# Fitting a minibinder to a YgjP-like metallopeptidase domain

A protein surface that mixes oily side chains with charged ones poses a chemical problem. A binder has to cover the nonpolar parts without stranding a charge away from water or pressing like charges together. Here the surface belongs to a YgjP-like metallopeptidase domain-containing protein from Nautiliaceae, and the binder is a 63-residue design with two helices.

Target sequence: MDKIFFNGIEIKYKIIKKPIKHIYLRIYDSHVEVSANRFVSNDYIKKFILKHIDHIIERQKSVNYYYLFGKKYIKNGIDEKDIYKNKLPEVILPILYKYSNKMNLHPSKISFRFNKTRWGSCSYKNSISFNYYLAKLPVELIEYVVVHELAHIKHKNHGKDFWALVEEYLPDVRERRKNLRKFEKVI

Starting binder: MSRRRREDEEDEREFRRLFRVLFKEFEKELKKSKNPSERRKAFAEYMSMKRFLSKMRKNWRKR

All structures and binding effects here are computed, not measured, and they could be mistaken. Every swap is in the binder, and each variant is made from the best design so far and compared with it. At first that is the starting design, which has no reliable pose on the target.

## Along the binder's two helices

Q: Is L18->K a good idea or a bad idea for binding?

A: A bad idea, by the prediction: binding drops. The swap puts a positive charge in place of a nonpolar side chain on helix 1. Neither version settles into a dependable pose, so no contact can be blamed.

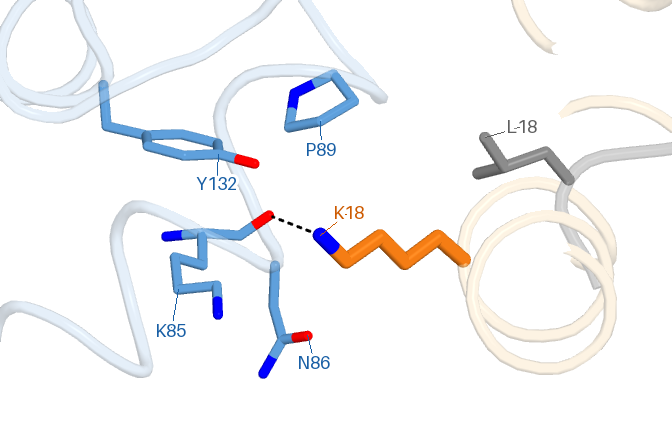
L18->K near target K85, N86, P89 and Y132, with the old binder laid onto the new pose; close-ups show the old side chain in gray, the new one in orange and target residues in blue. Dashes in these pictures mark polar contacts in a single prediction; the text follows the consensus of the predictions, so the two can differ.

Q: Is the F52->Y/M56->Q variant a stronger or weaker binder than the best design so far?

A: Weaker, as modelled. Both swaps make helix 2 more polar, one adding a hydroxyl and the other an amide. The pose stays uncertain, and their effects cannot be separated.

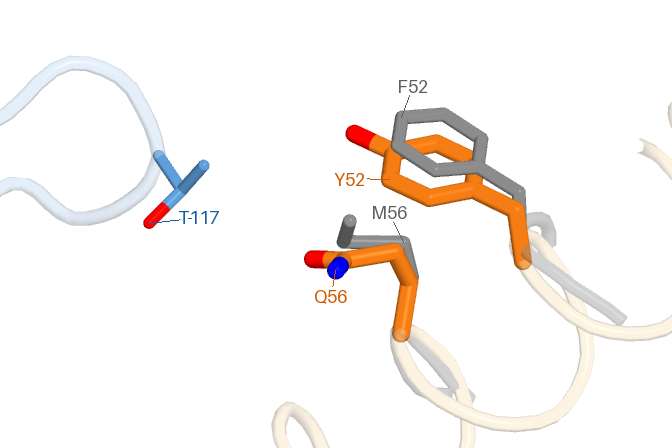
F52->Y/M56->Q with target T117, the old binder laid onto the new pose.

Q: Is L53->H a gain-of-affinity swap?

A: No, it reduces predicted affinity. A polar ring replaces leucine on helix 2, but there are no trustworthy contacts to explain the loss.

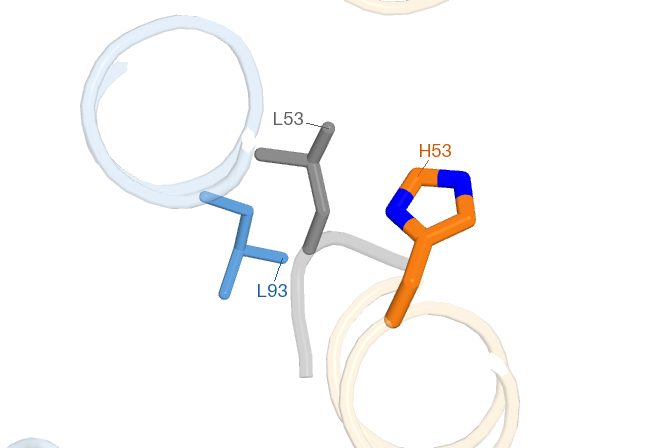
L53->H with target L93, the old binder laid onto the new pose.

Q: What about D11->Q/F52->E: good or bad for binding?

A: Bad; computed binding falls. Helix 1 loses a negative charge, while helix 2 gains one in place of an aromatic ring. The binder still has no clear placement.

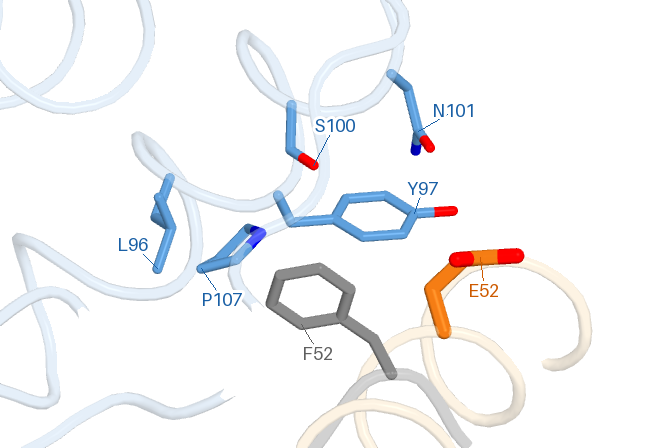
F52->E with target L96, Y97, S100, N101 and P107.

Q: Does D11->H/R17->H bind more strongly or more weakly than the best design so far?

A: More weakly, the prediction says. Two opposite charges on helix 1 become mostly neutral histidines, and again no firm pose shows why this hurts.

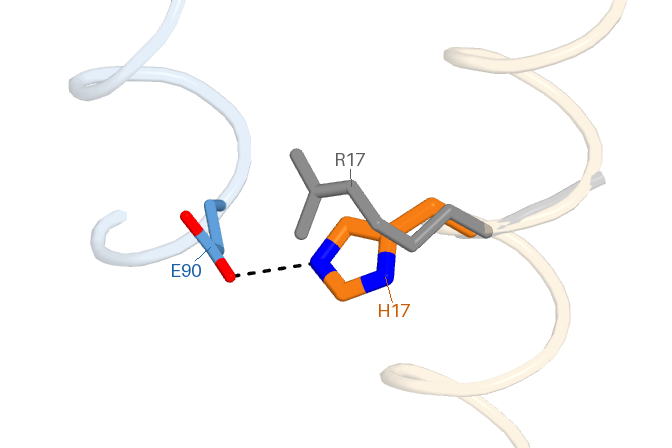
R17->H with target E90, the old binder laid onto the new pose.

Q: Does M49->S raise affinity?

A: No, modelled affinity goes down. Serine removes most of a nonpolar side chain from helix 2 and generally favors helices less than methionine does. With the pose unresolved, either explanation is a guess.

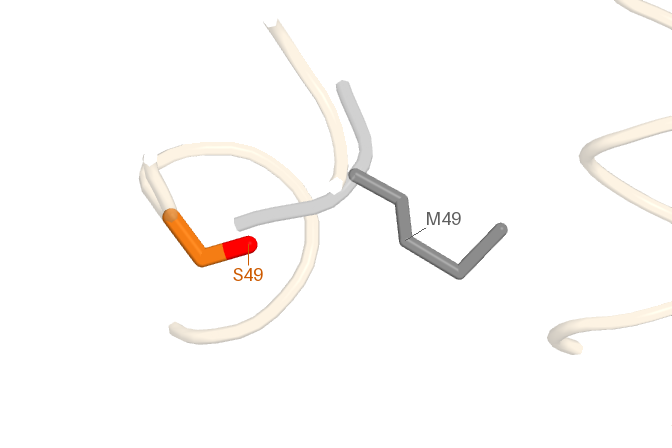
M49->S, the old binder laid onto the new pose, with no target residue near enough to draw.

Q: Is V21->R/E45->I a good move or a bad one?

A: A bad one for predicted binding. Helix 1 trades a small nonpolar residue for a charged one, and helix 2 trades a charge for a nonpolar residue. No reliable pose emerges, so the starting design remains the best so far.

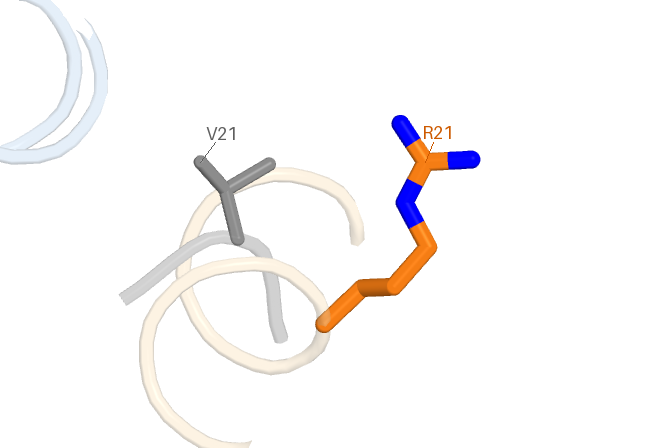
V21->R, the old binder laid onto the new pose, with no target residue near enough to draw.

Q: Is the D11->W/S48->G variant stronger or weaker than the best design so far?

A: Far stronger in the model, and both swaps are carried forward. The binder now has a well-defined pose. W11 on helix 1 rests against target K109 and I110, in a strand and the loop before it, while G48 on helix 2 only grazes target Y97.

Tryptophan's broad ring plausibly suits isoleucine and the hydrocarbon stem of lysine better than a short, charged aspartate does. Glycine may make room beside the tyrosine. Since the swaps arrive together, neither can take the credit alone.

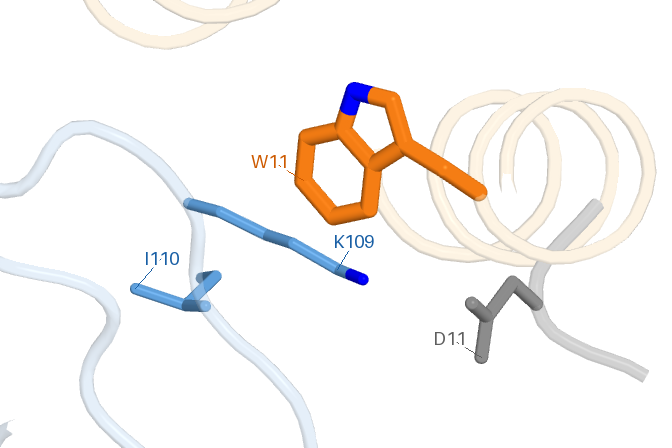
D11->W with target K109 and I110.

## Around target Y132 and Y97

Q: Is R17->Q/M49->H a gain in affinity?

A: No, predicted affinity falls steeply, and the pose becomes uncertain again. Binder R17 on helix 1 had hydrogen bonds to target Y132 and the backbone of target K85, and binder M49 lay against target P94 and Y97. Glutamine may be too short to reach arginine's partners, and histidine may be too polar or rigid for methionine's place. Either or both could be responsible.

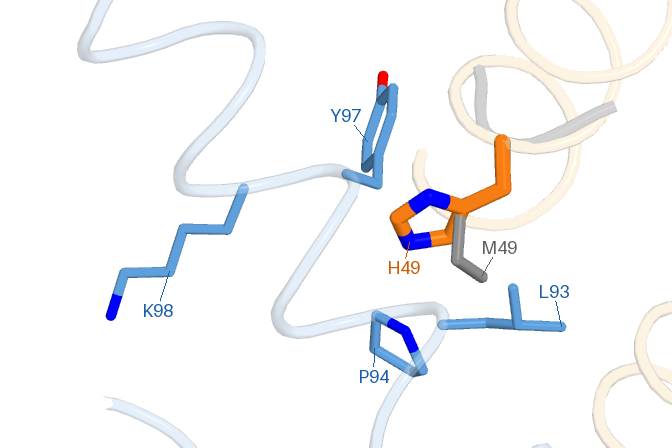
M49->H with target L93, P94, Y97 and K98, the variant laid onto the earlier design's pose.

Q: Is M49->L a good or a bad idea?

A: A bad one; binding is expected to drop. Leucine keeps methionine's contacts with target P94 and Y97 and also reaches target L93. Elsewhere, binder L18 now meets target P89, and binder L53 meets target L93.

These added contacts do not explain a loss. Perhaps flexible, unbranched methionine fits this spot better than branched leucine. M49 stays.

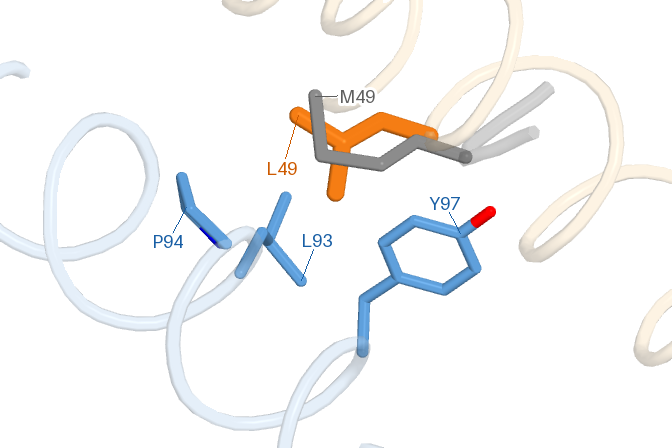
M49->L with target L93, P94 and Y97.

## Helix 1 beside target E90

Q: Is the K24->N variant a stronger or weaker binder than the best design so far?

A: Neither; it is predicted to be about on par. Neither lysine nor asparagine holds a lasting contact with the target, which probably explains why removing this charge matters so little. The swap is not kept.

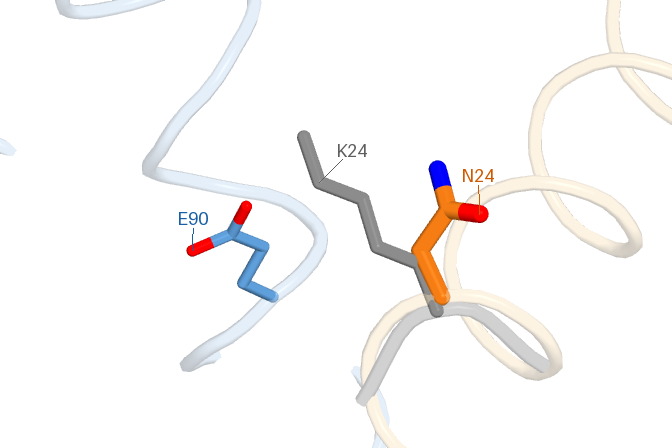
K24->N with target E90.

Q: Is E25->R a gain-of-affinity swap?

A: Yes, computed affinity improves, and R25 is carried forward. Binder E25 pressed against target E90, holding like charges close together. Arginine still lies against E90, but it also donates a hydrogen bond to that residue's backbone and reaches target P94. Binder K28 gains a packing contact with E90 as well.

The benefit likely comes from relieving repulsion while adding a long side chain that can both pack and hydrogen bond.

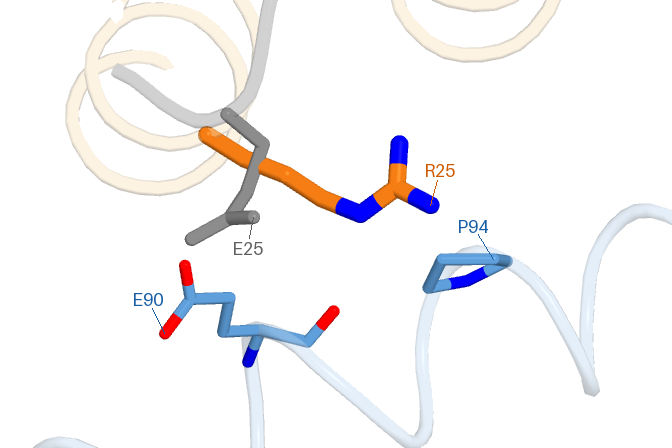
E25->R with target E90 and P94.

Q: Is R25->E/K28->N good or bad for binding?

A: Very bad, as modelled. Glutamate at 25 brings back the repulsion with target E90 and gives up arginine's hydrogen bond and packing. Binder K28, although near the like charge of target K87, packed against E90 and formed a salt bridge with it. N28 keeps no stable contact.

The previous variant already shows that position 25 prefers arginine to glutamate. The larger change here suggests that losing the salt bridge adds to the cost, though K28->N is never tested alone.

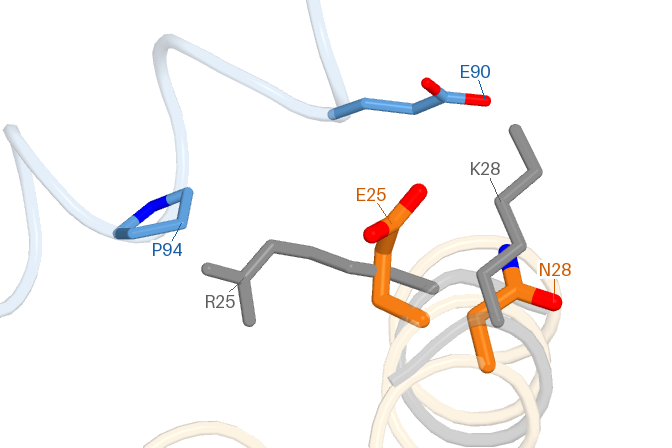
R25->E/K28->N with target E90 and P94.

## The target helix from E90 to S100

Q: Is R25->F/F52->H stronger or weaker than the best design so far?

A: Much weaker, by the prediction. Binder F25 still touches target P94, but it loses contact with target E90 and has no side-chain hydrogen bond to offer. On helix 2, F52 lay across target L96, Y97 and S100. H52 stays on Y97 and hydrogen bonds to S100, but no longer covers L96. Binder M56 also loses its contact with target S108.

A nonpolar ring now stands in for the partner of a charge, and a polar ring for the partner of a leucine. Both look like poor matches, but the loss cannot be divided between them.

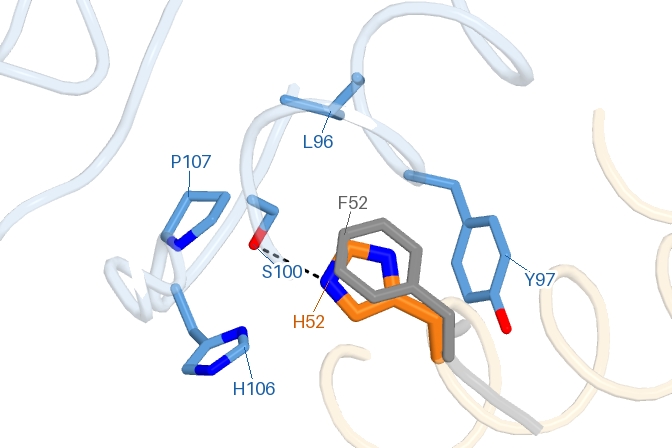
F52->H with target L96, Y97, S100, H106 and P107.

Q: Does F52->W/R63->Q bring a gain in affinity?

A: Yes, predicted affinity rises, and both swaps are kept. Binder W52 retains target L96 and Y97, and exchanges the contact with polar S100 for one with nonpolar L93. At the binder's tail, R63 had no lasting partner, and Q63 only brushes target S108. Binder W60 now also rests on S108.

The larger ring plausibly covers the nonpolar face of the target helix better. Removing a positive charge near the lysine-bearing loop could also help, and no variant separates the two.

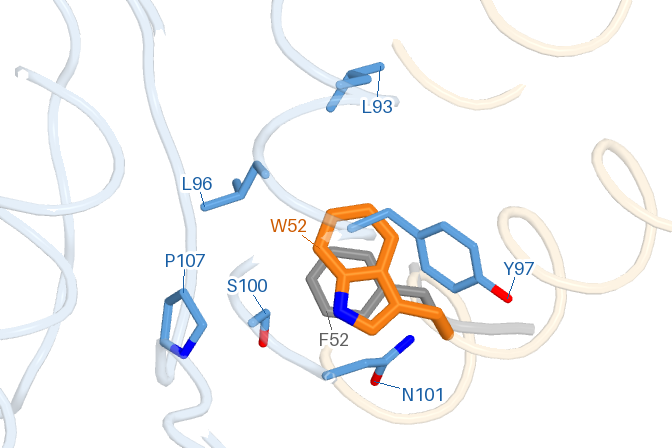
F52->W with target L93, L96, Y97, S100, N101 and P107.

## The whole interface

The best design overall carries D11->W/E25->R/S48->G/F52->W/R63->Q. It has a well-defined modelled interface and is predicted to bind far better than the start.

Final binder: MSRRRREDEEWEREFRRLFRVLFKRFEKELKKSKNPSERRKAFAEYMGMKRWLSKMRKNWRKQ

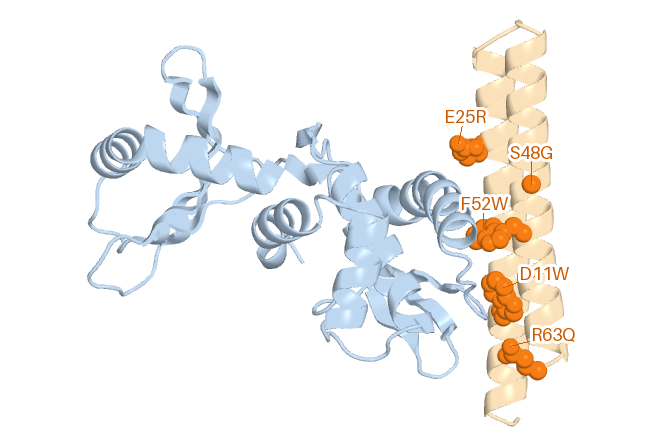
The final complex, with the target in pale blue, the binder in pale orange and side chains that differ from the start as orange spheres.

The predictions favor broad nonpolar coverage of the target helix carrying P89, L93, P94, L96 and Y97. From the binder's helix 2, M49 covers P94 and Y97, while W52 spans L93, L96 and Y97. From helix 1, L18 and L22 meet L93, and V21 meets P89 and E90. The neighboring target loop and strand also take large, mostly nonpolar partners: W11 on K109 and I110, L18 on I110 and F112, M56 along P107 to I110, and W60 on S108 and K109.

At the polar edge, the predictions favor long, positive side chains. Binder R25 lies against target E90 and P94, K28 forms a salt bridge with E90, and R17 hydrogen bonds to target Y132. Binder position 24 appears to matter little.

The clearest things to avoid are a negative charge at binder position 25 and replacements for M49, where even leucine lowers predicted binding. Every variant that puts a more polar residue at 18, 52 or 56, or replaces R17 or K28, also fares worse. That evidence is softer, because it comes from paired swaps or uncertain poses.